Side-chain preferences of a minibinder against Immunity protein 74

The surface that the binder covers on Immunity protein 74, from Beijerinckiaceae, is part hydrophobic and part acidic. The target's helices contribute leucines, a methionine and several carboxylates, while nearby strands and loops add valines, a tyrosine and further acidic residues. All structures and effects on binding described here are computational predictions, not measurements.

The target sequence, which may be one domain of the protein, is: MTRKRGDRPEVALTEGAIRVSWKGKVRTILPSAKPPDAEDEADFFVDLDDVVCWDPPDDDAEIEMDELQRILEAIDEAFERMGLVVAYE

The starting minibinder, of 75 residues, is: SEREMRRQAEEQARLYDEFMARVRASGGRGAREFRSVRRAVLKAGHRIFREGASPELEREAERILERLRRLIRAQ

Structure prediction before any mutation:
């Protein structure tokens, strides 16, 4: 039974971009174009191939897979709270 | 079960990081496979998060683990 405050990514939708803050680092995710073969409608499309590194000044660090998995969960939760739909391509 | 699915997701992440390290050491050999498997790992984990555990998702997770092991051996 362990709960850690501050052990979660913080997500905000700011100026039409997703901003993720975690561990003193930031990742900004810009919306991508809807893929032509996308079957679902969404308010925001994330191109997973573009989400690799943290923003400067930490852009020499790649986001670890376990971190990225947690980030996607946090994004889903934030969009759900806002009544918006996000899709990952 | 949810506990088993979580274990699988953690192992996928470790194997992915190992595969990535080998791709970097080889000067990018296997980069196409890297992006394909990265996407598979992320989407499978995301489906489990959204939908919960199921036998279908457990079988998919095992296939991804097998794929990662093969890719690592091939490097």

The binder's first helix lies by target E62 and M65, and its second runs across target L48, L68 and L72, between acidic residues such as D49 and D76. Each step makes one mutation in the template, the best design up to that point.

The first step changes F to W at position 49, in the binder's second helix. For this variant, the interface is predicted to bind about as well as before, and the template stays. Both rings rest against target E73 and D76. The larger indole also reaches target E77, and binder H46 meets target L72, but the added contact brings no evident benefit.

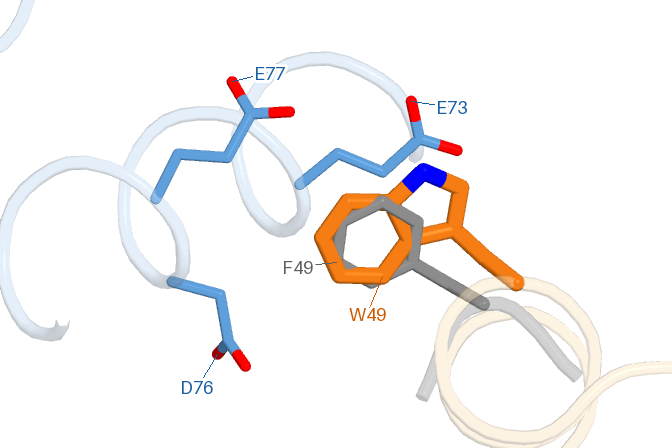
F to W at position 49, with the old side chain gray, the new one orange and target E73, D76 and E77 blue. Each close-up shows one of several predicted models, with close polar atoms joined by dashes; only those that persist from model to model count as bonds in the text.

By the model's reckoning, the variant with R to P at position 38 is a far weaker binder than the template. The arginine, in the second helix, hydrogen bonds to the backbone of target L48 and V51, whereas the proline variant cannot be placed reliably. Proline cannot donate such bonds and may also distort the helix.

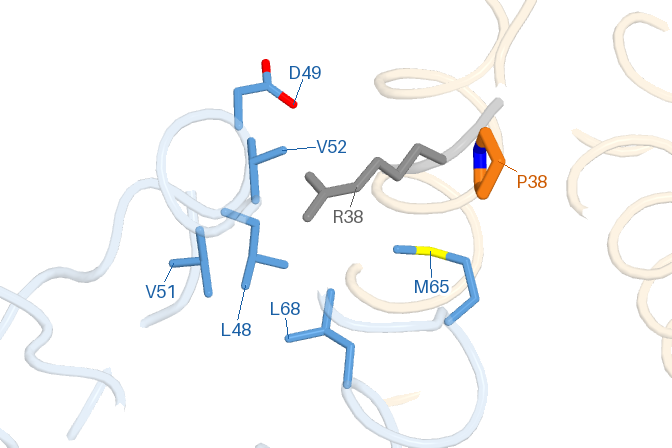
R to P at position 38, with target L48, V51 and M65.

When H to W at position 46 is introduced into the template's second helix, predicted binding declines. The histidine hydrogen bonds to target D76 and lies against both it and target Y88. Tryptophan retains only Y88, which suggests that a larger ring is no substitute for a polar link to the carboxylate.

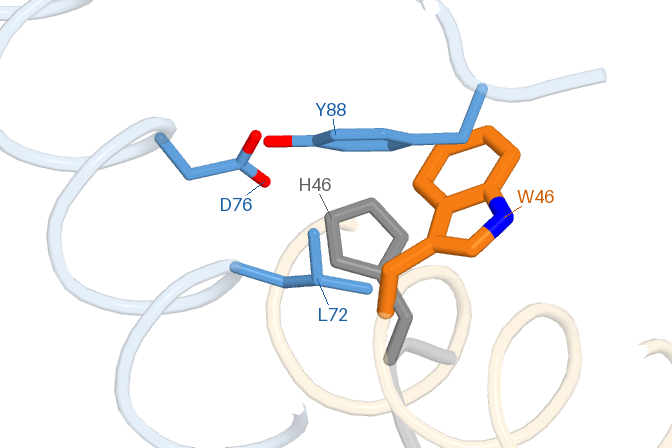
H to W at position 46, beside target L72, D76 and Y88.

With Y to A at position 16, in the first helix, the modelled interface binds better, and the variant becomes the template. Alanine still touches target M65, as tyrosine does. Binder D17 and R38 now meet that methionine too, and binder R50 gains a salt bridge to target E80. Removing the bulky ring plausibly lets both helices settle around M65.

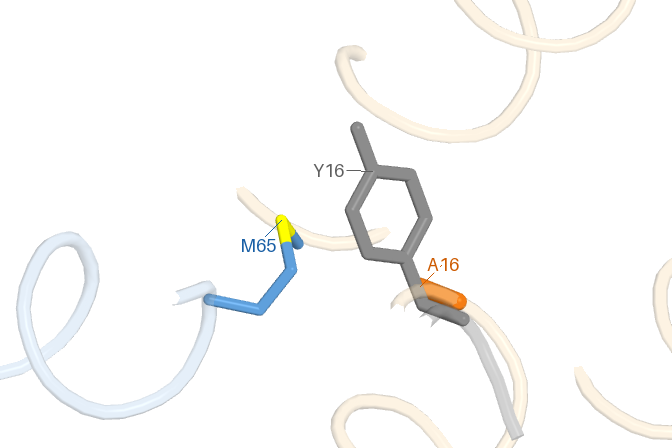
Y to A at position 16, next to target M65.

The model rates the variant with F to H at position 49 about as good a binder as the template, so phenylalanine remains. Histidine keeps contact with target E73 and D76 but gives up E77. Binder R39 gains a hydrogen bond to the backbone of target E89, while binder R50 loses target E80. These changes may offset each other or simply matter little.

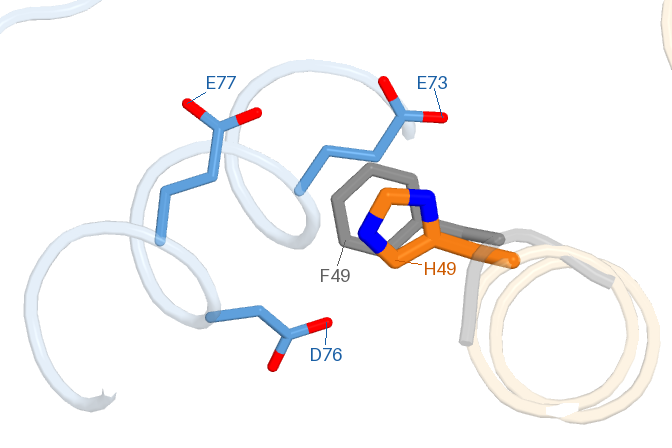
F to H at position 49, with target E73, D76 and E77.

When D to L at position 17 enters the template, computed binding weakens. This first-helix aspartate sits near the like charges of target E64 and D66, but it also touches target M65 and hydrogen bonds to its backbone. Leucine only grazes E64 and M65, so the lost bond and contact appear to outweigh any relief from repulsion.

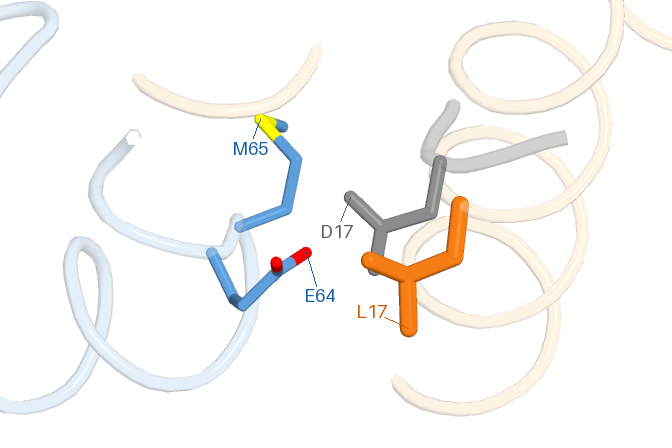
D to L at position 17, near target E64 and M65.

For the variant with F to R at position 49, the interface is predicted to bind better, and the mutation is carried forward. Where phenylalanine merely lies against target E73, D76 and E77, arginine forms a salt bridge with D76 and contacts target L72 and E73. A positive charge on a long stem probably suits this acidic stretch, and the gain comes although binder R50 loses its pairing with target E80.

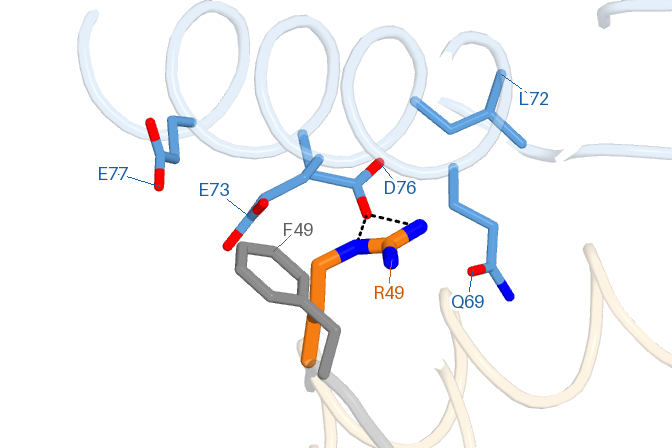
F to R at position 49, with target L72, E73, D76 and E77.

By the model's estimate, R to Y at position 49 gives a weaker binder than the new template. Tyrosine touches target E73 and D76 but cannot form the salt bridge, the likeliest cause of the decline. On the other helix, binder A13 also parts from target M65 and D66.

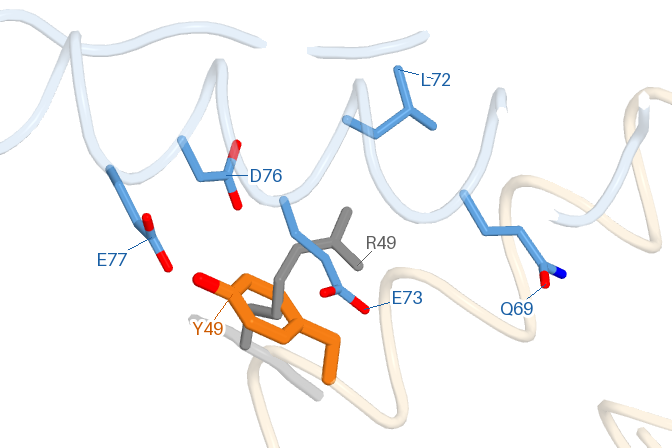
R to Y at position 49, beside target L72, E73, D76 and E77.

When R to M at position 49 is introduced, predicted binding falls sharply. Methionine is long and flexible like arginine, yet it contacts only target E73, losing both L72 and the salt bridge to D76. Length without the charged tip seems insufficient here.

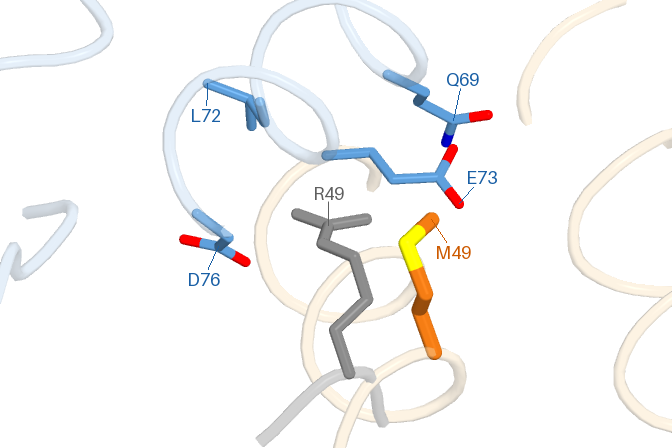
R to M at position 49, near target L72, E73 and D76.

With D to N at position 17, the computed interface binds better, and this variant takes over as the template. Asparagine preserves the contact with target M65 and the hydrogen bond to its backbone, without placing a negative charge beside target E64 and D66. Binder A9 gains a backbone hydrogen bond to target Q69, while binder R49 leaves target L72. Read alongside the leucine variant, this suggests that removing the charge helps provided the polar contact survives.

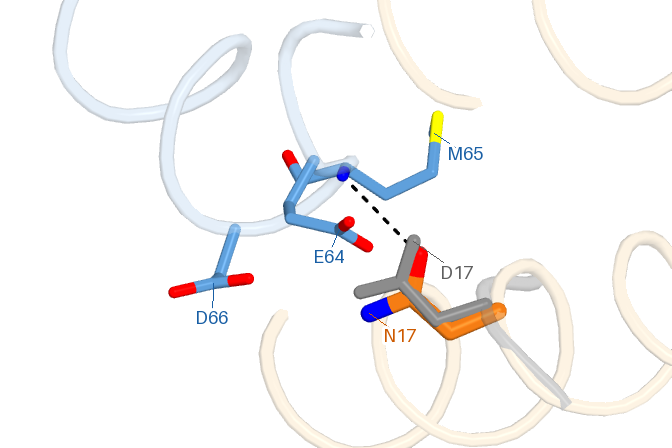
D to N at position 17, with target E64, M65 and D66.

In the model, the variant with R to E at position 24 is roughly as good a binder as the template, which is retained. A salt bridge from the first helix to target E62 gives way to a pair of like charges. The contacts do not explain why this reversal costs so little, although solvent may screen the pair.

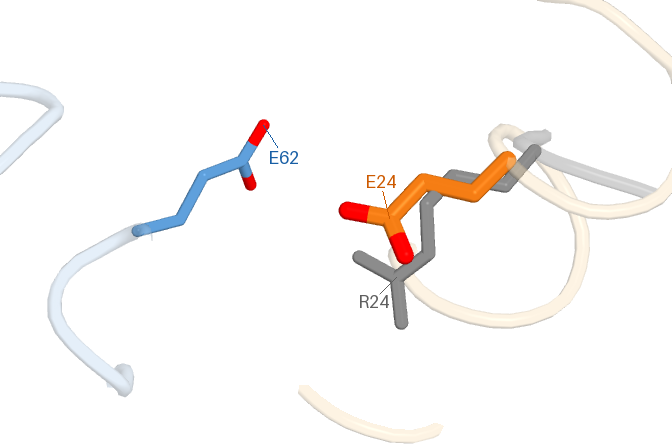
R to E at position 24, next to target E62.

When L to Q at position 42 is made in the template, modelled binding declines steeply. From the middle of the second helix, leucine nestles among target L48, M65, L68, Q69 and L72. Glutamine keeps only L68 and L72, and its amide is probably costly to bury in such nonpolar surroundings. New contacts elsewhere, including a salt bridge from binder R24 to target E64, do not compensate.

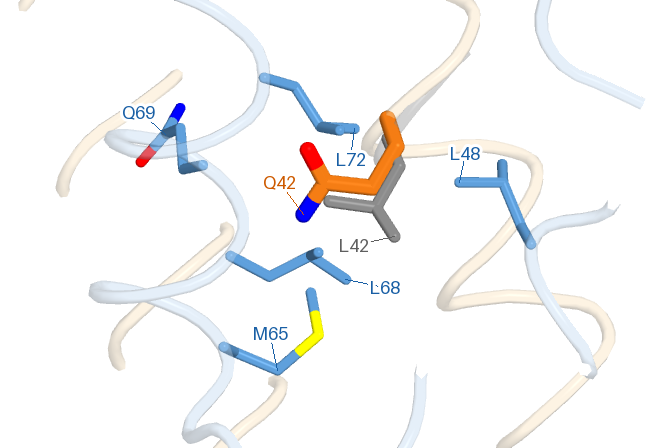
L to Q at position 42, among target L48, M65, L68, Q69 and L72.

For the variant with R to P at position 49, the interface is expected to bind far worse. Proline loses the salt bridge to target D76 and scarcely reaches target E73. Binder A9 and L42 both lose target Q69, perhaps because proline also disturbs the helix.

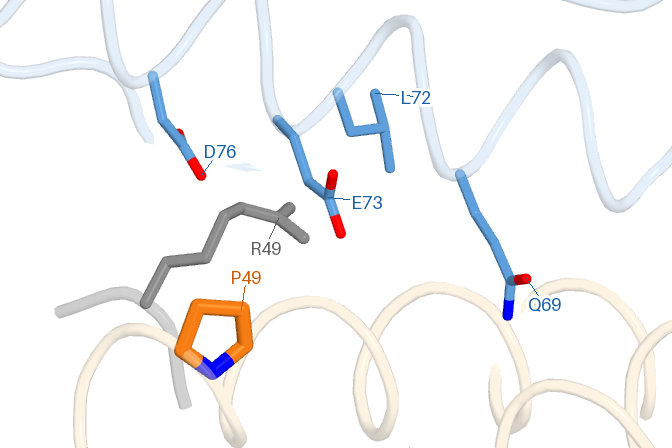
R to P at position 49, with target Q69, L72, E73 and D76.

By the model's reckoning, R to M at position 38 yields a much weaker binder than the template. Arginine touches target M65 and bonds to the backbone of target L48 and V51, while the methionine variant has no dependable placement. Since methionine is comfortable in helices, the hydrogen bonding that both it and proline lack is the likelier common cause.

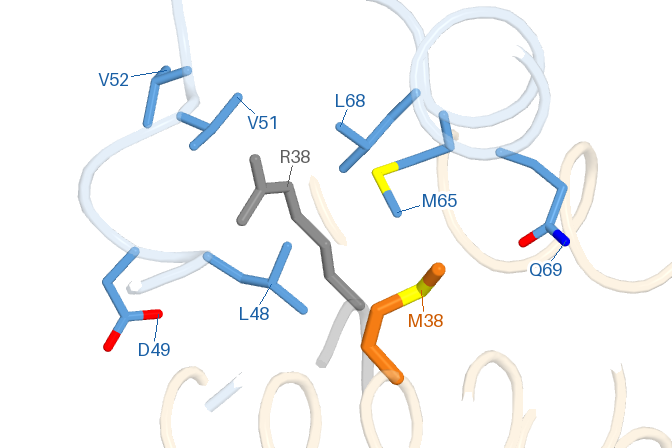
R to M at position 38, near target L48, V51 and M65.

When R to M at position 35 is introduced, early in the second helix, predicted binding drops. Arginine only brushes target D49, and methionine makes fuller contact with it, but binder A9 loses target Q69 and binder A13 loses target M65. Those losses may be responsible, as may the removal of a positive charge near a carboxylate.

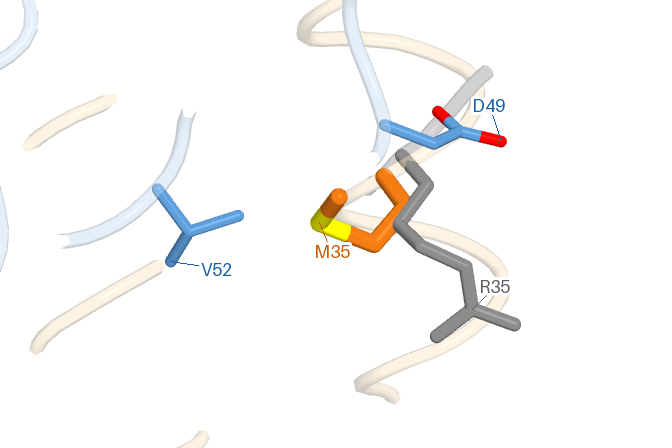
R to M at position 35, beside target D49 and V52.

With R to L at position 49, the modelled interface binds far worse. Leucine, like methionine, touches target E73 and abandons D76, again pointing to the importance of that aspartate. Binder M20 gains contact with target E62, but binder A9 and L42 lose target Q69, and binder A13 loses target M65.

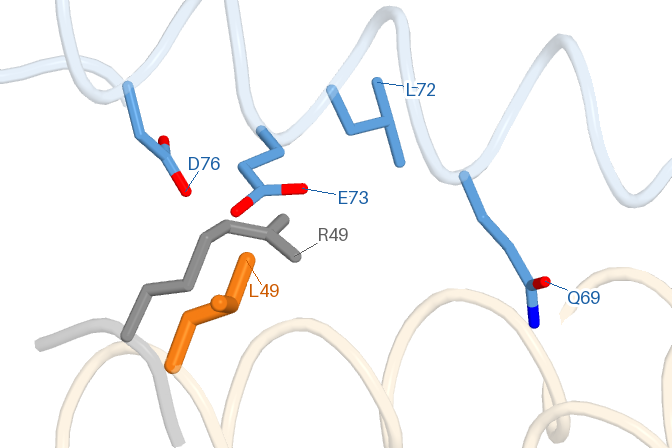
R to L at position 49, with target Q69, L72, E73 and D76.

The model judges the variant with A to V at position 13 a weaker binder than the template. Both side chains lie against target M65 and D66. With valine, binder R49 regains target L72, but the hydrogen bond from binder A9 to target Q69 disappears. The branched side chain may crowd the interface or fit the first helix less well.

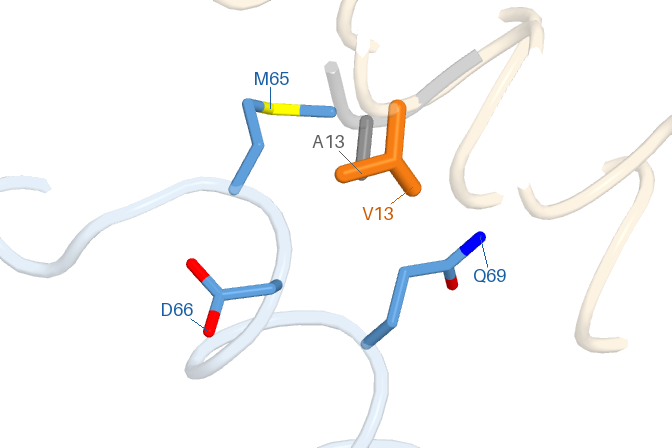
A to V at position 13, near target M65, D66 and Q69.

The best design in the series carries Y to A at position 16, D to N at position 17 and F to R at position 49. It is predicted to bind far better than the starting design, and its interface is modelled with confidence.

Its sequence is: SEREMRRQAEEQARLANEFMARVRASGGRGAREFRSVRRAVLKAGHRIRREGASPELEREAERILERLRRLIRAQ

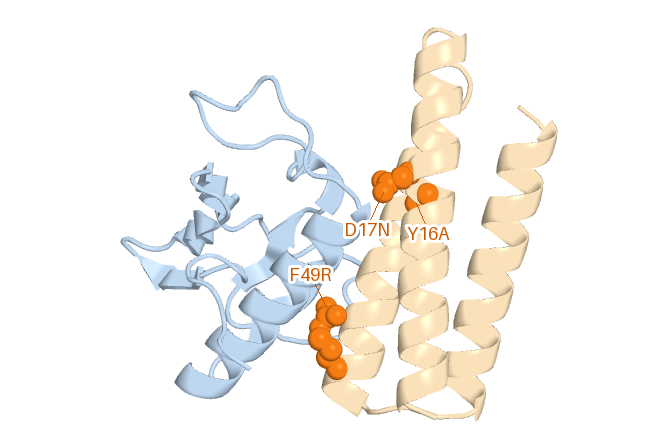
The whole final complex, with the target pale blue, the binder pale orange and the side chains that differ from the start as orange spheres.

The predictions favor a binder whose second helix combines a hydrophobic center with polar anchors. Binder position 42 wants a nonpolar side chain such as leucine for the patch around target L48, M65, L68 and L72. Arginine at binder position 38 supplies hydrogen bonds to the target backbone, while histidine at 46 and arginine at 49 engage target D76. At binder position 49, aromatic rings that still touch D76 are second best, and methionine, leucine and proline, which lose it, fare far worse than arginine. Arginine is also preferred to methionine at binder position 35, whereas position 24 tolerates either charge.

On the first helix, the predictions favor small residues facing target M65, with alanine at binder positions 13 and 16, and a neutral hydrogen-bonding side chain such as asparagine at 17. They disfavor bulk at those alanines, negative charge beside target E64 and D66, a polar residue in the hydrophobic center, and any replacement that gives up the bonds to target D76 or to the backbone of target L48 and V51.